# Designing a nanobody against a bacterial NifU family protein

The target, a NifU family protein: MEERVRTLLEQEVRPVIQRDGGDIVFMGMDGKTVQVQLQGACVGCPNSAYTLQMGVERYLKQMIPEIEGVVSV

The starting nanobody, numbered sequentially: QVQLVESGGGLAQAGGSLRLSCAASGRTSSIYSVAWFRQPPGKEREFVAAGSARLWSTYYADSVKGRFTISRDNAKNTVYLQMNSLKPEDTAVYYCAAIVFDPDAEERFLAYWGQGTQVTVSS

Backbone model:
Amino acid sequence: MEERVRTLLEQEVRPVIQRDGGDIVFMGMDGKTVQVQLQGACVGCPNSAYTLQMGVERYLKQMIPEIEGVVSV
Amino acid sequence: QVQLVESGGGLAQAGGSLRLSCAASGRTSSIYSVAWFRQPPGKEREFVAAGSARLWSTYYADSVKGRFTISRDNAKNTVYLQMNSLKPEDTAVYYCAAIVFDPDAEERFLAYWGQGTQVTVSS
């Protein structure tokens, strides 16, 4: 599961977030929960990091339904 | 926006084959994944298969591995589910779903669903 998650984040998600001026870094798995760090220009915007985290979770769960959630660390 | 239309459902005999199609229209270049789900009678919707848009990484539910294949034709903006060795347990409404990147949406990644197509497998 971890390698599938890493591949999706690095190859599918990260490039589009980098195009928006941000970044997402895979930090590991806590059981079935994906740990990420969100970085970039909108880090200080109210709710934007949490909202992006929800969207990334939606994508990962469609591809790997065993995932229970995505958290920012 | 993206619209998804499933087709190819119908009646099949056990051991037979069907191919489902999911035709996408609208902002199809923004699609980041397409997946098939199914809802058997009286049960919750369950995952069948998925493919990523950029590198076409595929994932299958254990119940369909080796029998079903997800594939795509980018020229037609269509994703297929080839279903072989069908069983009565495969009877369900089959849905395609997509995740779309929308830079104007706060969440960035939004889910879209088709209307579904019925597959019935008789013994």

All structures here, and all verdicts on binding, are computed rather than measured.

## 1. Position 55

With valine in place of Leu55 in the binder's CDR2, would you expect a stronger or weaker binder?

Stronger, by prediction, so this candidate becomes the reference, the design that further swaps build on. Valine keeps leucine's packing against target Gln11 and its backbone hydrogen bond to Glu12. The benefit may be indirect: binder Tyr32 gains contacts with target Glu12 and Tyr59, while the binder's own Tyr59 reaches target Leu8.

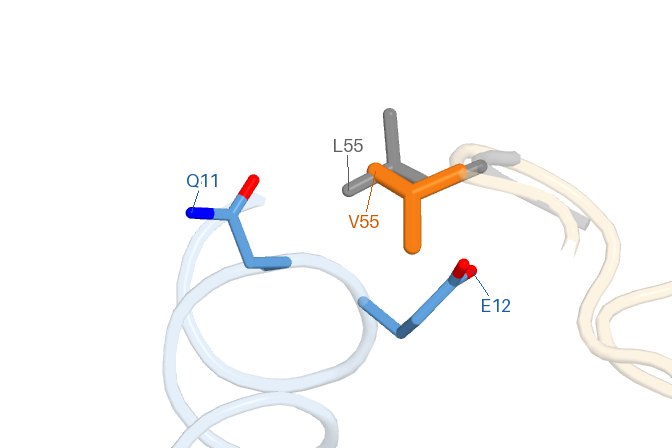
Valine (orange) in place of Leu55 (gray), with target Gln11 and Glu12 (blue). In every panel, a dashed line is a polar contact in that particular model; the text follows the consensus of the predictions, so the two can differ.

## 2. Position 33

Say we put isoleucine in place of Ser33 in CDR1: gain, loss, or no real change in binding?

A large predicted loss. Serine lies against target Tyr59 and Met63 and hydrogen-bonds to Gln62. The candidate has no reliable modelled pose, but isoleucine's side chain cannot make that bond and may be too bulky.

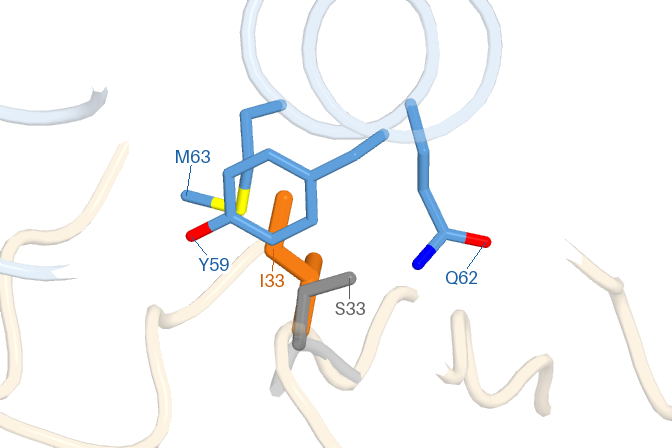
Isoleucine in place of Ser33, overlaid on the reference pose beside target Tyr59, Gln62 and Met63.

## 3. Position 35

Is leucine in place of Ala35 in CDR1 a help, a hindrance, or neither?

A major hindrance, as computed. Alanine rests against target Gln62, and with leucine the binder cannot be placed convincingly. There is probably little room for more than a methyl group.

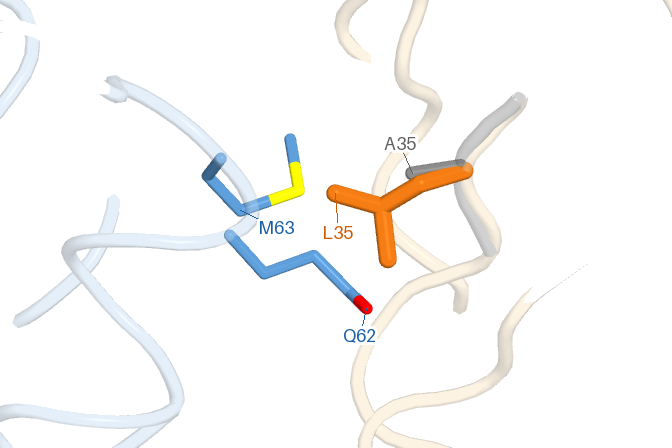
Leucine in place of Ala35, overlaid on the reference pose beside target Gln62 and Met63.

## 4. Position 99

Would you classify asparagine in place of Ile99 in CDR3 as affinity-enhancing, affinity-reducing, or neutral?

Sharply affinity-reducing, in the prediction. Isoleucine packs against target Arg58, Tyr59 and Gln62. The candidate's pose is uncertain, though a polar amide plausibly makes a poor substitute for that nonpolar surface.

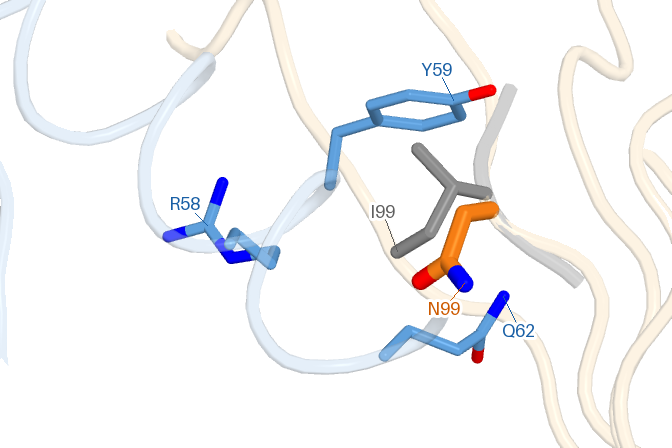
Asparagine in place of Ile99, overlaid on the reference pose beside target Arg58, Tyr59 and Gln62.

## 5. Position 50

How would proline in place of Ala50 in CDR2 change engagement with the target?

It greatly weakens predicted engagement. Alanine sits against target Met63, and no dependable pose emerges with proline. Its ring restricts the backbone and removes an amide hydrogen, which may distort the strand.

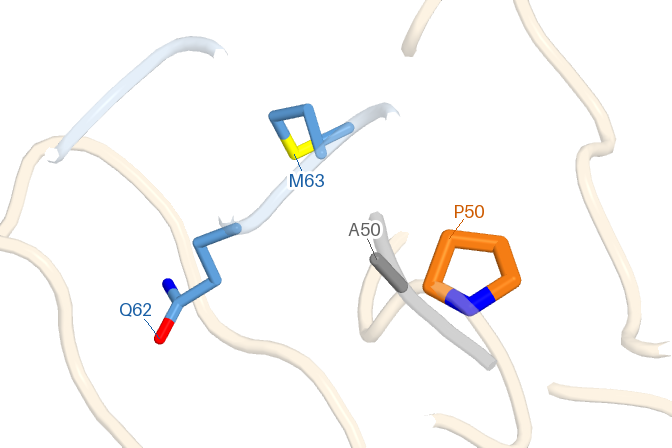
Proline in place of Ala50, overlaid on the reference pose beside target Gln62 and Met63.

## 6. Position 57

Would isoleucine in place of Ser57 in CDR2 tighten or loosen the grip?

Tighten it, as modelled, and this candidate becomes the reference. Serine only grazes target Thr7 and Met63, whereas isoleucine lies against Arg4, Thr7 and Leu8, probably burying more of that helix. Binder Tyr59 also trades target Leu8 and Met63 for Pro65 and a hydrogen bond to Glu66.

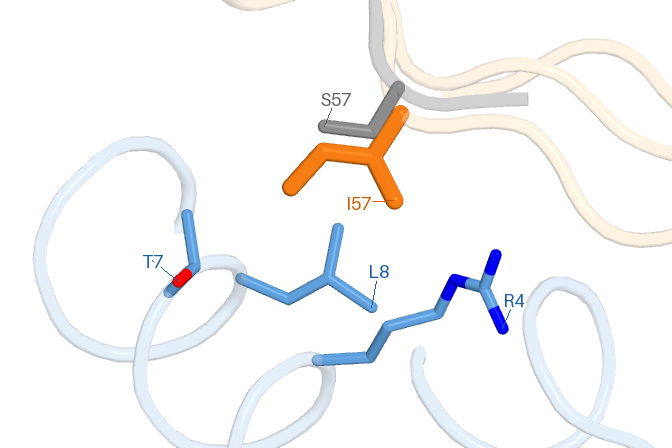
Isoleucine in place of Ser57, with target Arg4, Thr7 and Leu8.

## 7. Position 55

With threonine in place of Val55, would you call the binder stronger or weaker?

Weaker, by prediction. Threonine keeps the target Gln11 contact and the backbone bond to Glu12, but exchanges packing against Glu12 for another hydrogen bond. Taken with the leucine result, this suggests a preference for a compact, nonpolar side chain.

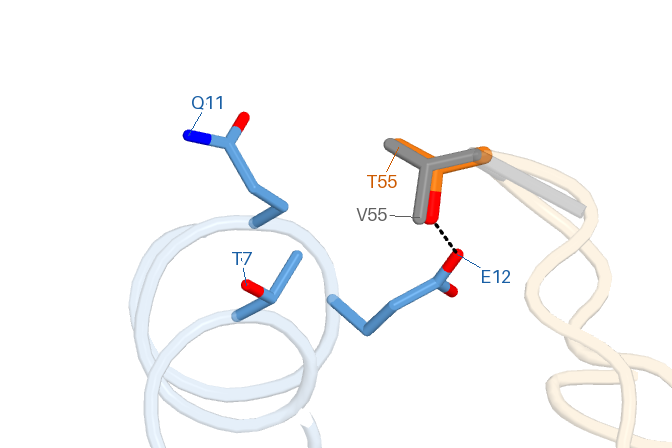
Threonine in place of Val55, with target Thr7, Gln11 and Glu12.

## 8. Position 51

Say we engineer arginine in place of Gly51 in CDR2: gain, loss, or no real change?

A computed loss. Either residue merely brushes target Met63. However, binder Ser52 loses its hold on target Glu12, and binder Ile57 exchanges target Arg4 for Met63, so the added bulk may shift the loop.

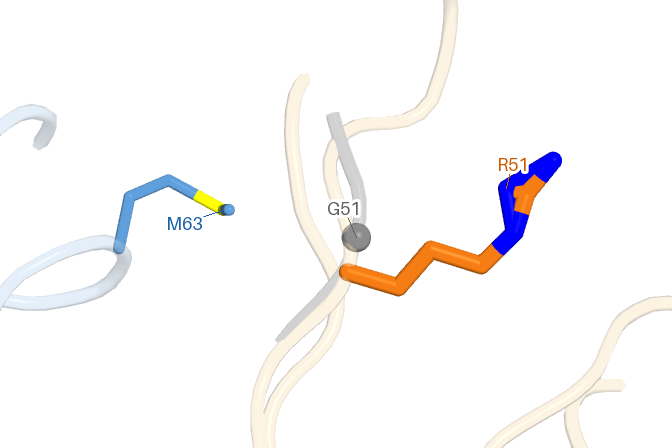
Arginine in place of Gly51, with target Met63.

## 9. Position 108

What is your verdict on leucine in place of Arg108 in CDR3: help, hindrance, or neither?

A severe hindrance to predicted binding. Leucine preserves the packing against target Leu52 but cannot form arginine's salt bridge with Asp20. That charge pairing is probably what matters here.

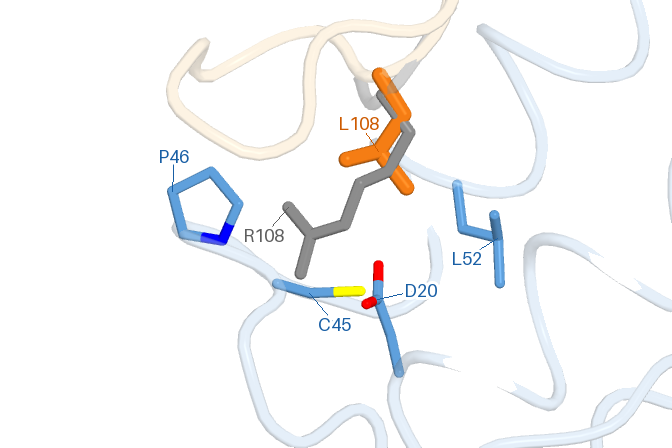
Leucine in place of Arg108, with target Asp20, Cys45, Pro46 and Leu52.

## 10. Position 107

Is threonine in place of Glu107 in CDR3 affinity-enhancing, affinity-reducing, or neutral?

Affinity-enhancing, as computed, and the swap joins the reference. Contact with target Thr51 persists, while the salt bridge to Arg58 becomes a hydrogen bond. A short, neutral side chain may fit better and cost less to strip of water.

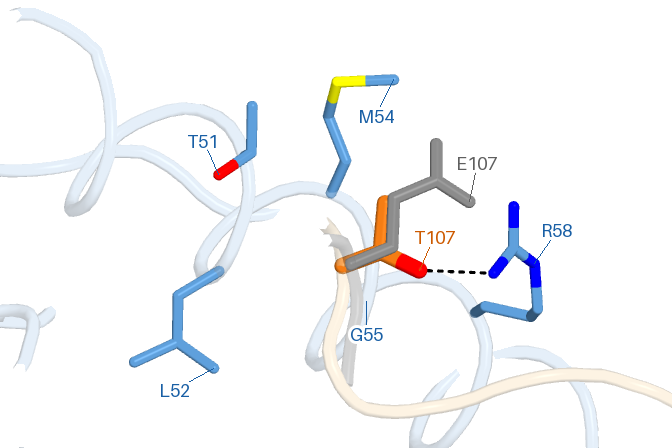
Threonine in place of Glu107, with target Thr51, Leu52, Met54, Gly55 and Arg58.

## 11. Position 109

How would tryptophan in place of Phe109 in CDR3 alter engagement?

It weakens modelled engagement greatly. Phenylalanine nestles against target Val13, Gly55 and Val56, and tryptophan additionally reaches Val16, Ile17, Leu52 and Tyr59. Yet binder Phe101 and Arg108 lose packing against target Asp20, as does binder Tyr32 against target Glu12. The larger ring may prop the surfaces apart.

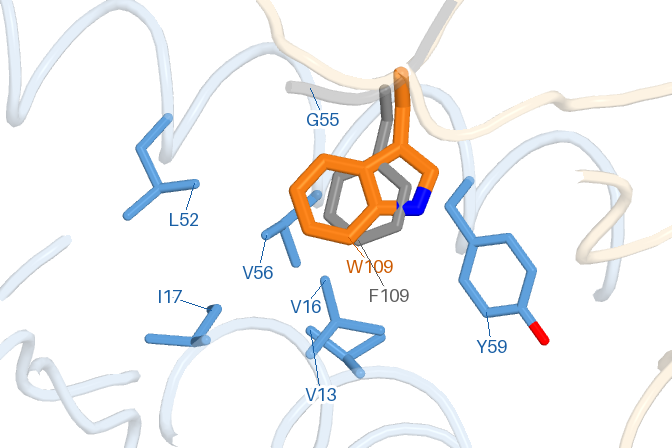
Tryptophan in place of Phe109, with target Val13, Val16, Ile17, Leu52, Gly55, Val56 and Tyr59.

## 12. Position 107

Would valine in place of Thr107 tighten or loosen the binder's grip?

Loosen it, by prediction. Valine touches target Met54 instead of Thr51 and makes no hydrogen bond to Arg58, while binder Arg108 loses packing against target Asp20. Since valine and threonine are similar in shape, the hydroxyl probably accounts for the difference.

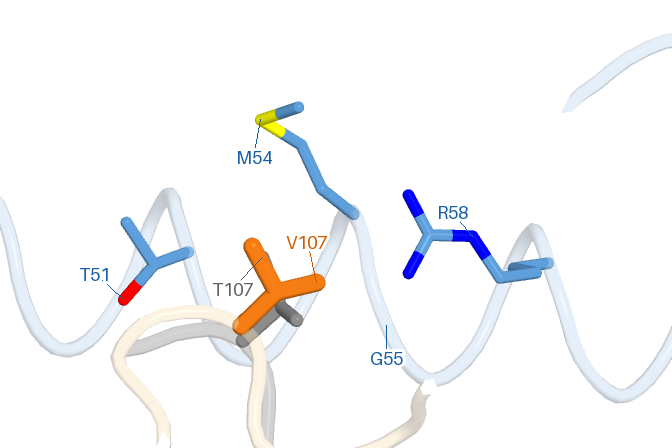
Valine in place of Thr107, with target Thr51, Met54, Gly55 and Arg58.

## 13. Position 107

Does glycine in place of Thr107 make the binder stronger or weaker?

Much weaker, as modelled. Glycine only skims target Thr51, Leu52 and Gly55, and the bond to Arg58 disappears. Binder Glu106 also loses its backbone hydrogen bond to target Thr51, perhaps because the loop is more flexible.

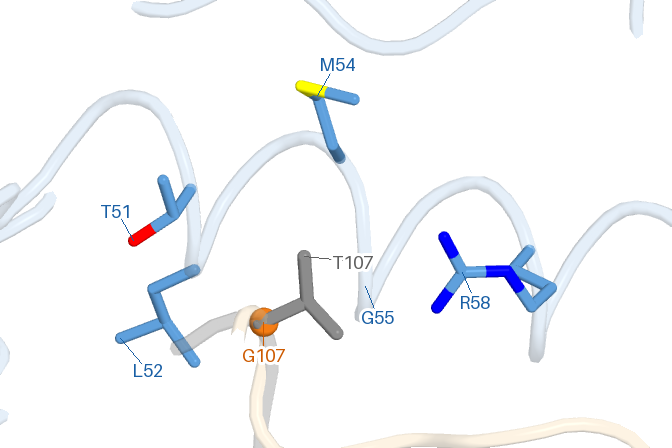
Glycine in place of Thr107, with target Thr51, Leu52, Met54, Gly55 and Arg58.

## 14. Position 109

Say the binder carries glycine in place of Phe109: gain, loss, or no real change?

A heavy predicted loss. The ring's packing and the backbone bond to target Arg58 give way to faint contact with Gly55 and Arg58. Together with the tryptophan result, this suggests a hydrophobic site that needs filling but has a size limit.

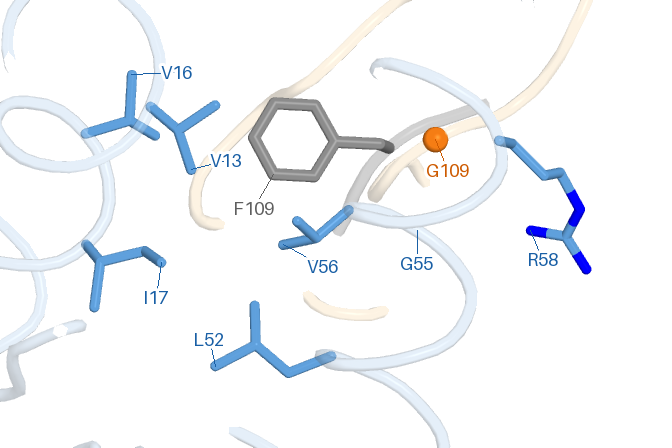
Glycine in place of Phe109, with target Val13, Val16, Ile17, Leu52, Gly55, Val56 and Arg58.

## 15. Position 57

Is glutamate in place of Ile57 a help to the binder, a hindrance, or neither?

A hindrance, computationally. Glutamate forms a salt bridge with target Arg4 and still touches Thr7 and Leu8. The new charge pair apparently does not make up for isoleucine's nonpolar bulk.

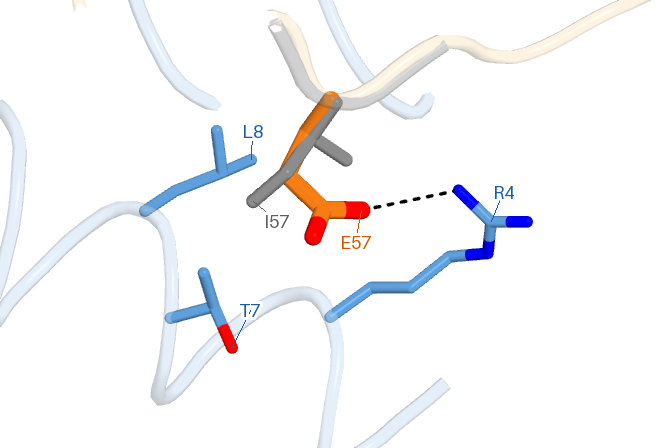
Glutamate in place of Ile57, with target Arg4, Thr7 and Leu8.

## 16. Position 101

How would you classify leucine in place of Phe101 in CDR3: affinity-enhancing, affinity-reducing, or neutral?

Strongly affinity-reducing, by prediction. Phenylalanine spans target Val16 and Asp20, but leucine reaches only Val16. Binder Glu106 and Thr107 also lose their respective hydrogen bonds to target Thr51 and Arg58, so the ring may help seat the whole loop.

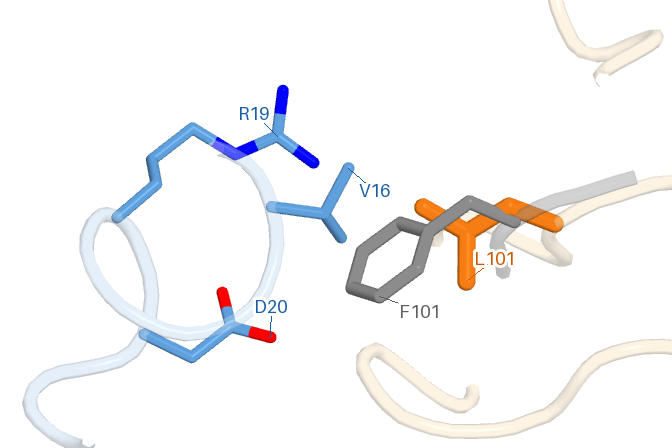
Leucine in place of Phe101, with target Val16, Arg19 and Asp20.

## 17. Position 59

Would phenylalanine in place of Tyr59 in the binder's CDR2 tighten or loosen the grip?

Loosen it considerably, as computed. Tyrosine lies against target Arg4, Ile64 and Pro65 and hydrogen-bonds to Glu66, whereas phenylalanine retains only Pro65. The hydroxyl likely anchors the ring.

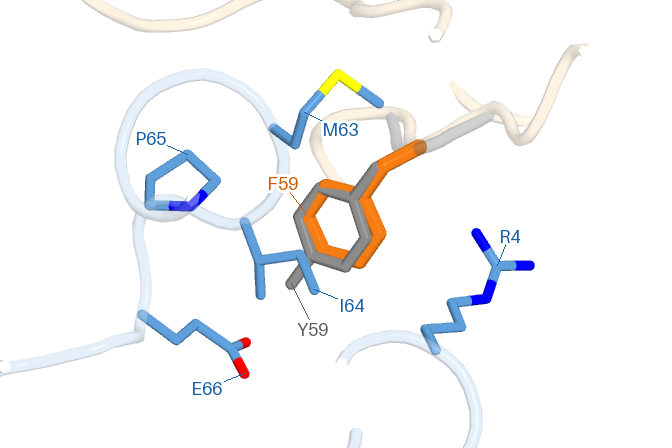
Phenylalanine in place of binder Tyr59, with target Arg4, Met63, Ile64, Pro65 and Glu66.

## 18. Position 52

How would valine in place of Ser52 in CDR2 affect engagement?

Predicted engagement falls steeply. Serine hydrogen-bonds to target Glu12 and fits against both Glu12 and Met63. The candidate yields no trustworthy pose, so the missing hydroxyl and extra bulk are only possible explanations.

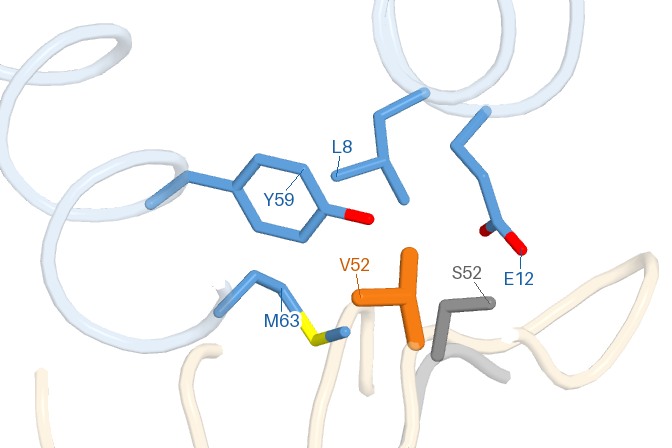
Valine in place of Ser52, overlaid on the reference pose beside target Leu8, Glu12, Tyr59 and Met63.

## What the predictions favor

The best design carries valine in place of Leu55, isoleucine in place of Ser57 and threonine in place of Glu107, and is predicted to bind far better than the starting nanobody.

Its sequence: QVQLVESGGGLAQAGGSLRLSCAASGRTSSIYSVAWFRQPPGKEREFVAAGSARVWITYYADSVKGRFTISRDNAKNTVYLQMNSLKPEDTAVYYCAAIVFDPDAETRFLAYWGQGTQVTVSS

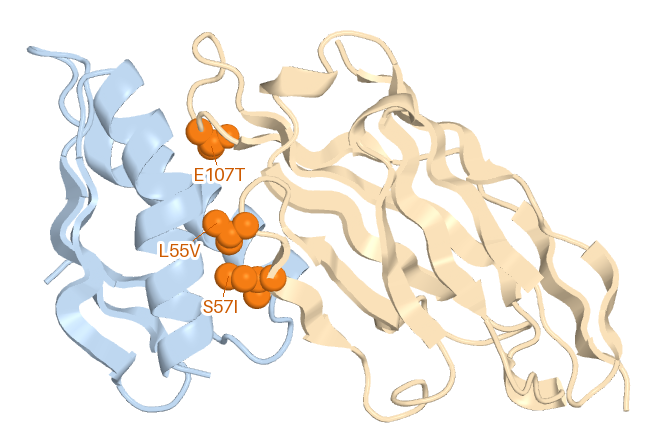
The final complex, with the target pale blue, the binder pale orange and the swapped side chains as orange spheres.

In CDR2, the predictions favor branched nonpolar side chains along the target's first helix: valine at 55 and isoleucine at 57. They also favor hydroxyls at binder Ser52 and Tyr59, facing target Glu12 and Glu66. Around target Gln62 and Met63, they prefer small residues, as at binder Ser33, Ala35 and Ala50.

In CDR3, they favor hydrophobic packing from Ile99, Phe101 and Phe109, a positive charge at 108 for target Asp20, and a short hydrogen-bonding side chain at 107 for target Arg58.

They argue against added bulk at binder positions 33, 35, 51 and 52, proline at 50, polar replacements at 55, 57 and 99, and shrinking either CDR3 phenylalanine or enlarging Phe109. An extra contact or salt bridge does not by itself improve predicted binding, so each swap is best judged together with its effects on neighboring residues.